Biochemist: The target is SlyD, a bacterial FKBP-type peptidyl-prolyl cis-trans isomerase.

Its sequence is: MSVISQDKYVCLEYRLTLENGEFIRGSAEKPERLVFVAGCGEVLPGLERRLWGLSPEQGLVKFVVPYQEAFGAYDPDNVQVWSKKRFASDIELQVGQKVLPSFLPFPPEHPLVIKEVRQDSVVLDLNHPLSDQDLYYEVKVLEVRDAAPEELIQLKQCHSCREGTDEED

The starting design, an 83-residue minibinder, is: GLTPKDRRYIEAYERALRLVREYLRREGYRPGPERELRRAAEEGKTPKEAFERFLKALYEMFERRGISWKLFWEVVFLYEEAQ

Modelled complex:
């Protein structure tokens, strides 16, 4: 019987809520599935630390990942004033509107939210949406096994988790 | 060949990489995360594309690992300045 440890393939179901009960992942009716290789940087370190050593035998496990080990503290310095020129000229900018700056080469998963609109600028909150949030996990491990060689090779090539060089800098 | 704009992207990328490397070292990260970011950049066919791939990999890494968004935005602003 395998436990979650370095290079293990892990399949689990989980729900993620905030302290106020808001669901971030899953719902009261249905959990989400997560598949990853342990010890390869695929999940939050705070989550992985609390999964370490678990197997299907534990059944449903509950724990809290404090914000320091998740998305960190809210930082007021990440509330910034930006020129309206950083956005498409044909967009009407409003408080609460979710926006993407025109210079960003890809859409982020969490678009920026306008907090205040001024004559030539907007106030934006650049903090991660889950800053200051402790993460409440309910987890059921379904399978733990040795990762197949091809799973490790592909993952290490794609995610640069490869440990084959003597380079330390 | 390399244009003046290509050189700006290369210089900005090198600055971004130093910022990220310093952060990762200070926070006690192993070498793998930096190598992942550099490998993503190496897949770019132009200096601009390399920086863009670096940015995307950095974003995904911070989403996955829950790292400082202040660093991410500092790197984004280096990219904006090179444009």
């Amino acid at each position: 019987m395998s436990v979650i440890s370095q290079d293990k393939y892990v399949c689990l179901e989980y729900r993620l809520t905030l302290e106020n009960g808001e669901f971030i992942r899953g719902s009261a009716e249905k959990p989400e599935r997560l598949v990853f290789v342990a010890g390869c940087g695929e999940v939050l370190p705070g989550l992985e630390r609390r999964l370490w050593g678990l197997s299907p035998e534990q059944g449903l496990v509950k724990f809290v990942v404090p914000y320091q080990e998740a998305f960190g503290a809210y930082d007021p310095d990440n509330v910034q004033v930006w020129s309206k020129k950083r956005f498409a000229s044909d967009i009407e900018l409003q408080v609460g509107q979710k926006v993407l700056p025109s210079f960003l080469p890809f859409p982020p998963e969490h678009p920026l939210v306008i907090k205040e609109v001024r004559q030539d600028s907007v106030v934006l909150d650049l903090n991660h949406p889950l800053s200051d949030q402790d993460l409440y996990y309910e987890v059921k491990v379904l399978e733990v096994r040795d990762a197949a060689p091809e799973e490790l090779i592909q993952l290490k090539q794609c995610h640069s988790c490869r440990e084959g060089t003597d380079e330390e800098d | 060949g390399l244009t003046p704009k290509d050189r700006r992207y290369i210089e900005a990328y090198e600055r971004a990489l130093r910022l990220v490397r310093e952060y990762l070292r200070r926070e006690g990260y192993r070498p793998g995360p930096e190598r992942e970011l550099r490998r993503a950049a190496e897949e770019g066919k132009t200096p601009k594309e390399a920086f863009e791939r670096f940015l995307k990999a950095l974003y995904e890494m911070f989403e996955r690992r829950g790292i400082s968004w202040k660093l991410f935005w500092e790197v984004v602003f280096l990219y904006e300045e090179a444009q």

What site does it occupy?

Structural biologist: Every structure and outcome here is a computed prediction, with no assay behind it. Binder helices 3 and 4 lie against SlyD's hydrophobic loop from F103 to P108. Helix 4 also reaches the target's W82, L112 and L126, while helix 3 extends to the loop around G41.

Biochemist: What does E52N/F62Q do to the binder?

Structural biologist: Predicted affinity is about the same, so the starting design remains the parent sequence, the best so far. In helix 3, N52 rests on SlyD's P105 as E52 does. Q62, like F62, only grazes the target's F71, and it also brushes H128.

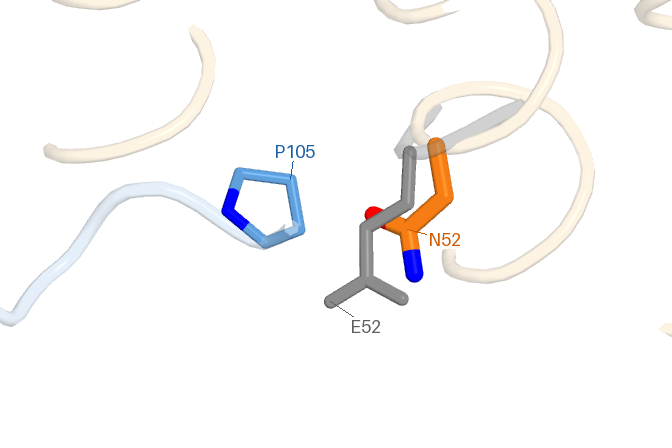
E52N beside SlyD's P105, with the old side chain gray, the new one orange and the target's residues blue. The close-ups each come from a single predicted structure, whose polar contacts are dashed; some don't hold up in repeat predictions, and the text doesn't count them.

Biochemist: And R65F?

Structural biologist: It is predicted to be harmless, without benefit, and is not kept. At the end of helix 3, phenylalanine preserves arginine's contact with SlyD's G41 and adds P45, while binder E63 loses its hydrogen bond to the target's H128.

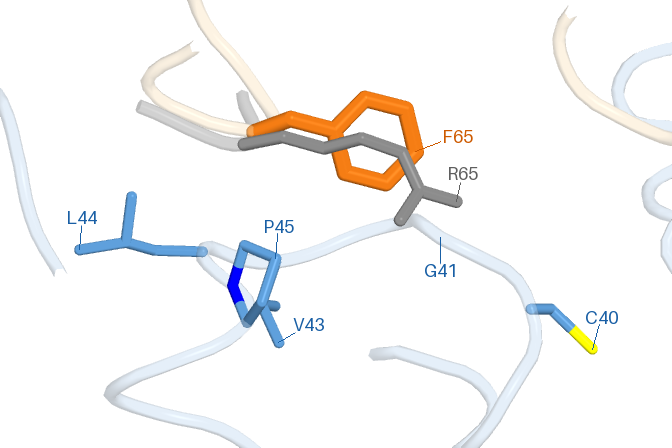
R65F with SlyD's C40, G41, V43, L44 and P45.

Biochemist: How does F62A fare?

Structural biologist: Predicted affinity increases greatly, and this variant becomes the parent sequence. Both side chains only skim SlyD's F71, so direct contacts don't explain it. Elsewhere, binder R64 leaves the target's E42 and forms a salt bridge with E109, though it also nears the positive R25, and binder F77 reaches SlyD's L126. Perhaps a small side chain lets the helix settle in a way phenylalanine and glutamine do not.

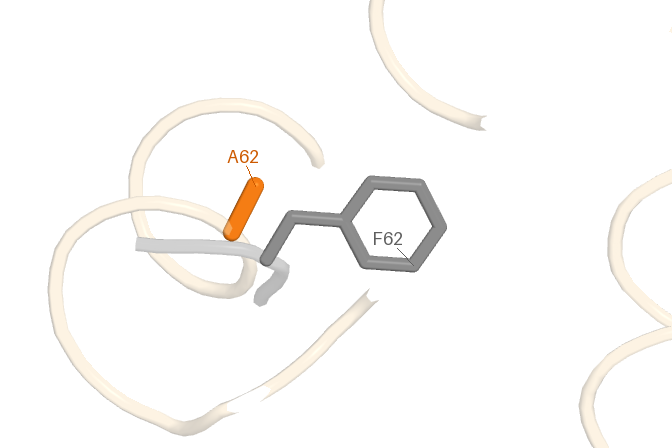
F62A, with no target residue close enough to be drawn.

Biochemist: What about W73F, in helix 4?

Structural biologist: The modelled interaction gets much weaker, so tryptophan stays. Phenylalanine meets the same SlyD residues, W82, L112 and L126, but the binder shifts, and its R64 loses a backbone hydrogen bond with the target's L44, among other rearrangements. The larger indole ring probably fills this hydrophobic patch better.

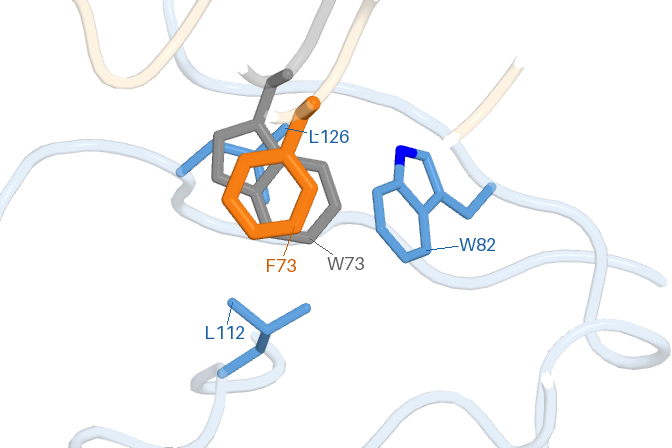
W73F with SlyD's W82, L112 and L126.

Biochemist: What happens with E63S/E80I?

Structural biologist: The pair is expected to hurt and is dropped. Binder E63 hydrogen-bonds to SlyD's H110 and H128, whereas serine offers just a backbone bond to H128. In helix 4, I80 retains contact with the target's F103 but cannot replace the salt bridge to R86, and the pose shifts. These polar losses may outweigh relieving the repulsion between E63 and SlyD's E109, although neither mutation can be blamed individually.

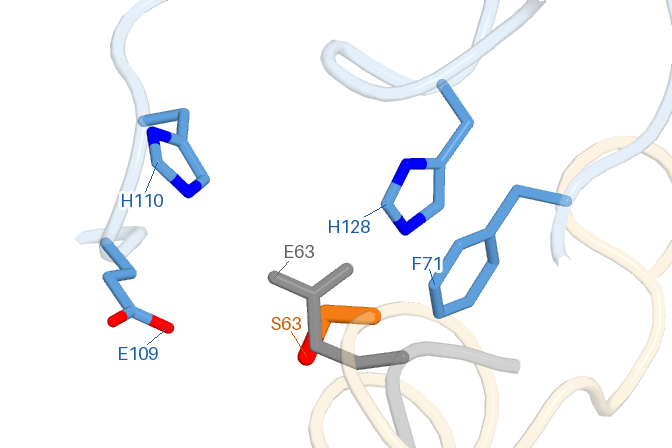
E63S with SlyD's F71, E109, H110 and H128.

Biochemist: And R30P, in the loop before helix 2?

Structural biologist: It outperforms the parent sequence in silico and is carried forward. Arginine has no stable partner there, while proline nestles against SlyD's C40 and G41. Its compact ring may suit that surface and stiffen the binder's loop. The binder also repositions: its R35 reaches the target's Q157, and its Y59 bonds to the backbone of H110, though some other contacts lapse.

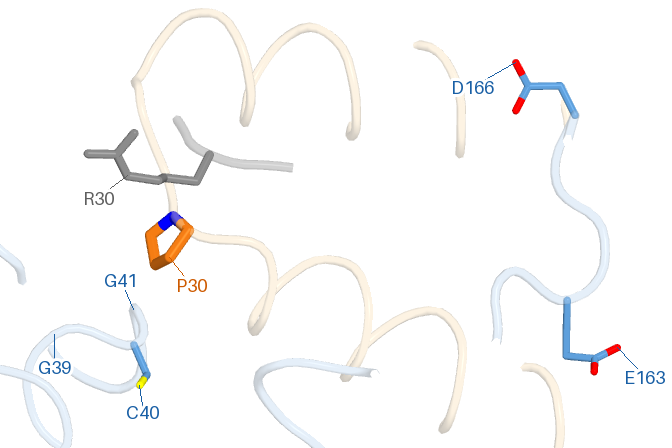
R30P with SlyD's G39, C40, G41, E163 and D166.

Biochemist: How does R64A/R65N compare?

Structural biologist: Predicted affinity decreases, so both arginines stay. In the current parent sequence, R64 forms a salt bridge with SlyD's E32, and R65 hydrogen-bonds to the backbone of G41 and E42. Alanine trades the bridge for a backbone bond with the target's L44, and asparagine loses hold of E42. Either loss could matter.

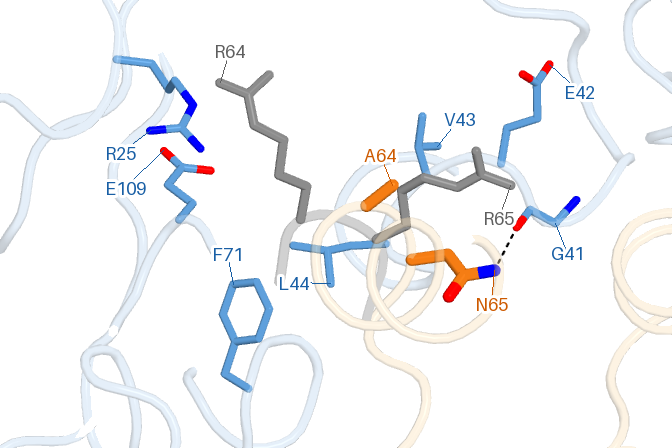
R64A/R65N with SlyD residues including R25, G41, E42, V43 and L44.

Biochemist: What do you see for K70Y/E80Y?

Structural biologist: This variant underperforms in silico and is set aside. K70 hardly reaches the target, whereas Y70 lies against SlyD's Q80 and L126. Binder Y80 spreads over R86, F87, A88 and F103 and bonds to A88's backbone, but gives up the salt bridge to R86. Added contact may not repay that lost charge pair, though the two mutations are not separated.

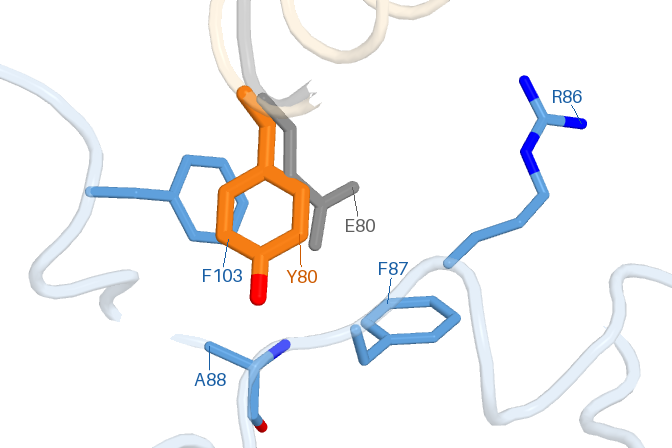
E80Y with SlyD's R86, F87, A88 and F103, the old binder laid onto the new pose.

Biochemist: And K56R?

Structural biologist: The modelled interaction is essentially unchanged, and lysine stays. Either side chain leans from helix 3 onto SlyD's F106, presumably through the aliphatic stretch they share.

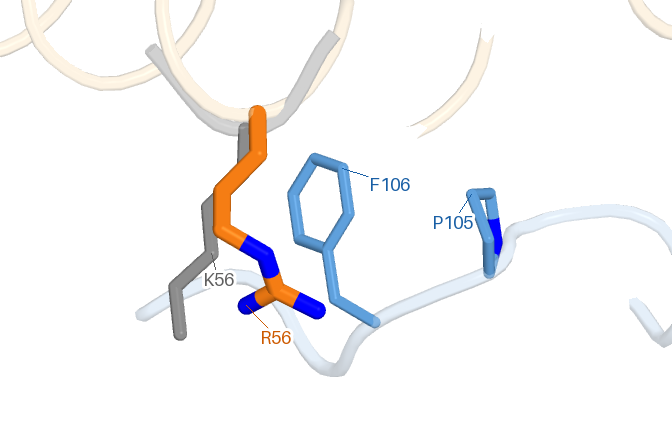
K56R beside SlyD's P105 and F106.

Biochemist: What does Y59N/R65Y do?

Structural biologist: It is predicted to be harmful and is not adopted. N59 still touches SlyD's F106 and P108 and bonds to the E109 backbone, but lacks tyrosine's bond to H110. Y65 rests on the target's E42 without arginine's hydrogen bonds. Both positions lose polar anchoring, so either may contribute.

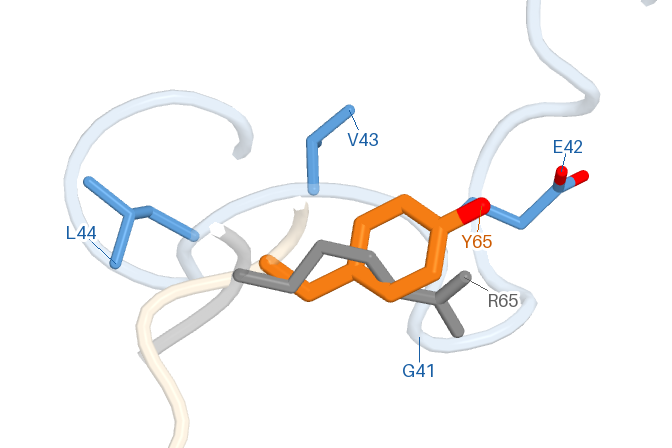
R65Y with SlyD's G41, E42, V43 and L44.

Biochemist: How about W69K?

Structural biologist: Predicted affinity holds about level, and the parent sequence stands. Early in helix 4, tryptophan contacts SlyD's N127 and H128 and bonds to the L126 backbone. Lysine keeps only the H128 contact, which suggests that the indole's hydrogen bond is dispensable.

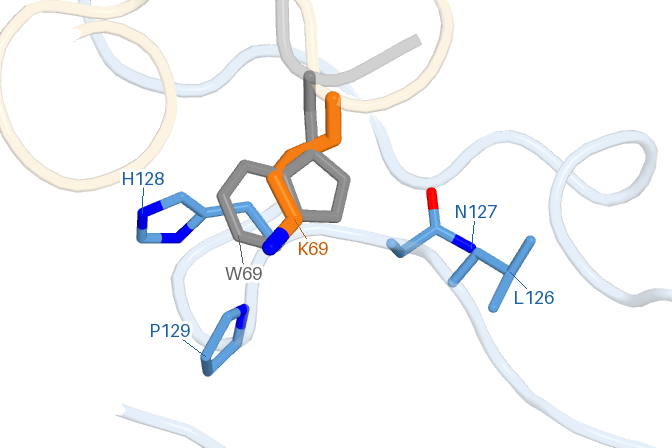
W69K with SlyD's L126, N127, H128 and P129.

Biochemist: And R65N by itself?

Structural biologist: The modelled interaction gets weaker, so it is rejected. Asparagine still bonds to SlyD's G41 and touches V43, but seems too short to engage E42 as arginine does. This mutation could therefore account for the R64A/R65N result, leaving the value of R64 unsettled.

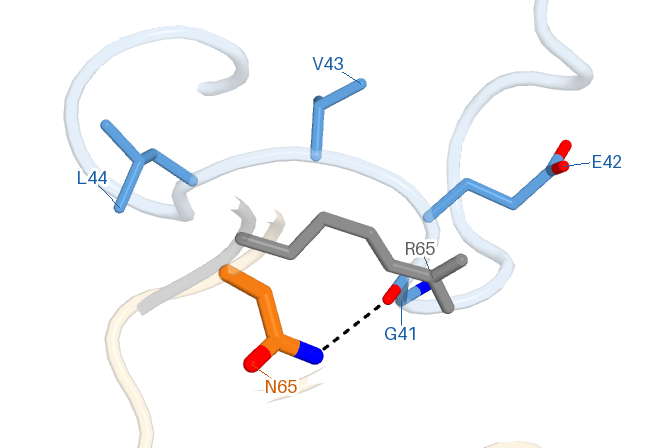
R65N beside SlyD's G41, E42, V43 and L44.

Biochemist: What about R65K?

Structural biologist: Predicted affinity decreases sharply, and arginine remains. Lysine lies against SlyD's E42 but loses the V43 contact and the hydrogen bonds to the G41 and E42 backbone. Positive charge alone appears insufficient: in this pose, the loop seems to favor arginine's broad guanidinium group as a hydrogen-bond donor. R65F may be tolerated in the starting design because R65 makes no such bonds there.

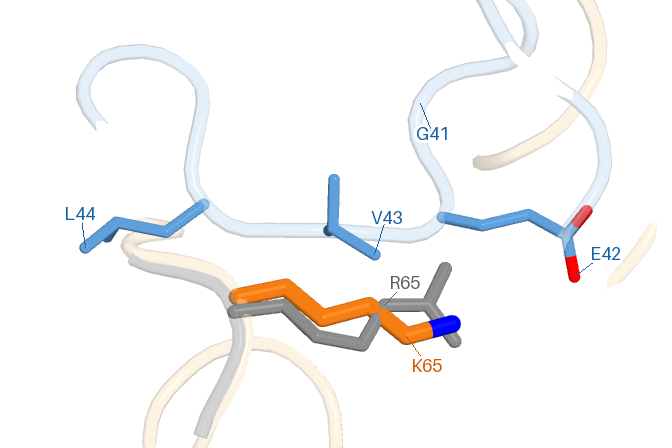
R65K with SlyD's loop from G41 to L44.

Biochemist: How does R35H/W73L come out?

Structural biologist: It underperforms in silico, and neither mutation is kept. In helix 2, histidine still touches SlyD's Q157 but loses arginine's bond to its backbone. L73 retains the target's L126 while losing W82 and L112. That fits the size preference suggested by W73F, although R35H may share the cost.

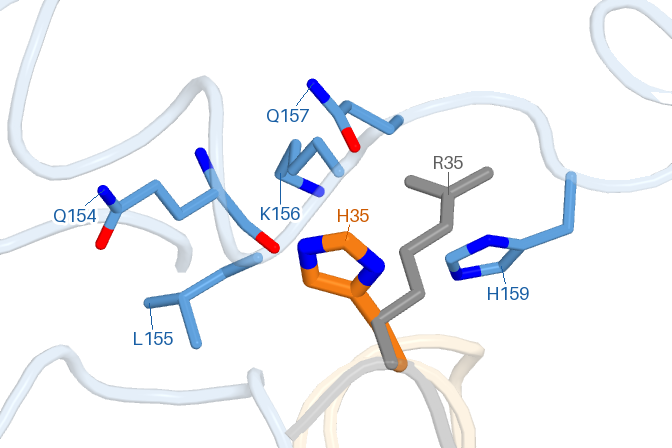
R35H with SlyD's Q154, L155, K156, Q157 and H159.

Biochemist: And P33N?

Structural biologist: It is expected to make little difference, so proline stays at the start of helix 2. P33 sits against SlyD's G41, whereas asparagine only brushes C40 and G41. Hydrogen bonds gained and lost along helix 3 may roughly cancel.

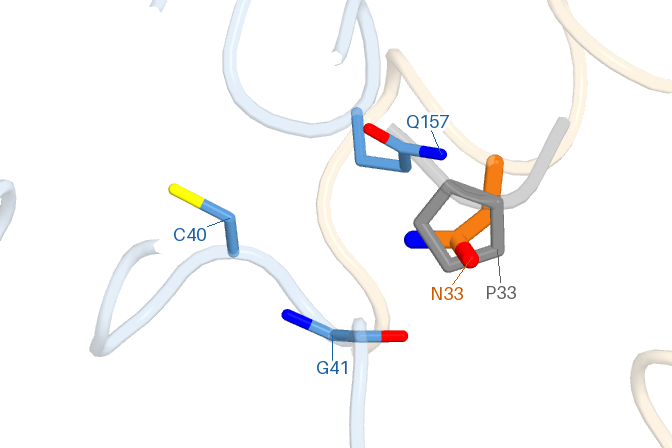
P33N with SlyD's C40, G41 and Q157.

Biochemist: What happens with R35Y/W69F?

Structural biologist: The modelled interaction gets stronger, and both mutations enter the parent sequence. Where R35 engages only SlyD's Q157, tyrosine lies along K156, Q157 and C158. F69 gives up the bond to the target's L126, keeps N127 and H128, and adds P129. Binder R38 also gains contact with SlyD's C161. Both rings exchange a hydrogen bond for wider packing, which may explain the gain, but neither can be credited alone.

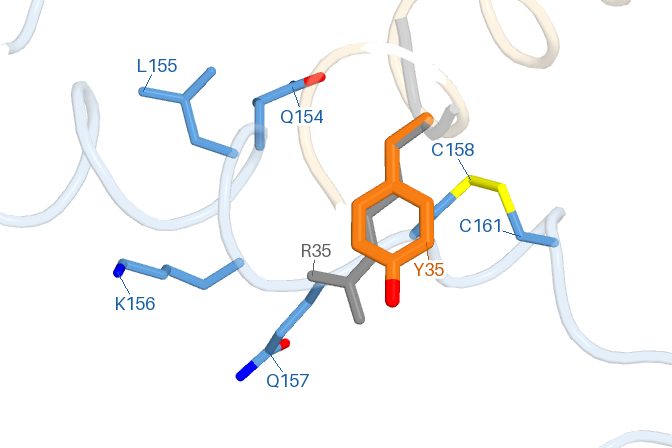
R35Y with SlyD residues including K156, Q157, C158 and C161.

Biochemist: Which design is best overall?

Structural biologist: The variant carrying R30P/R35Y/F62A/W69F, which far outperforms the start in silico and has a confidently predicted interface.

Its sequence is: GLTPKDRRYIEAYERALRLVREYLRREGYPPGPEYELRRAAEEGKTPKEAFERFLKALYEMAERRGISFKLFWEVVFLYEEAQ

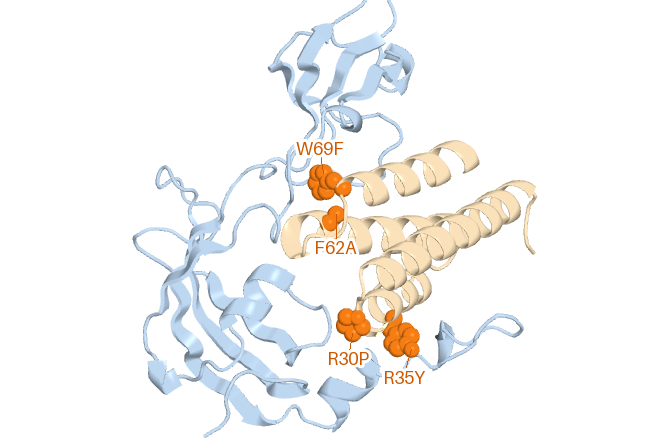
The whole final complex, with SlyD pale blue, the binder pale orange and the side chains that differ from the start as orange spheres.

Biochemist: So what does SlyD want from a binder?

Structural biologist: The predictions favor a hydrophobic centre bordered by specific polar contacts. Binder L55, Y59, F72, V76 and Y79 cover the target's loop from F103 to P108, and a large aromatic, W73, spans its W82, L112 and L126. Around these, the models favor arginine at binder position 65 for the backbone near SlyD's E42. They also support keeping Y59 and E63 for the target's H110, and E80 for its R86, though that evidence comes from paired mutations.

Elsewhere on the binder, they favor a small alanine at 62, proline at 30, and tyrosine at 35 together with phenylalanine at 69. Positions 33, 52, 56 and 69 appear to tolerate some change. The clearest things to avoid are shrinking W73 and replacing R65 once it bonds to the target's backbone, even with lysine. Trading the E80 salt bridge for more packing also looks unfavorable in these models.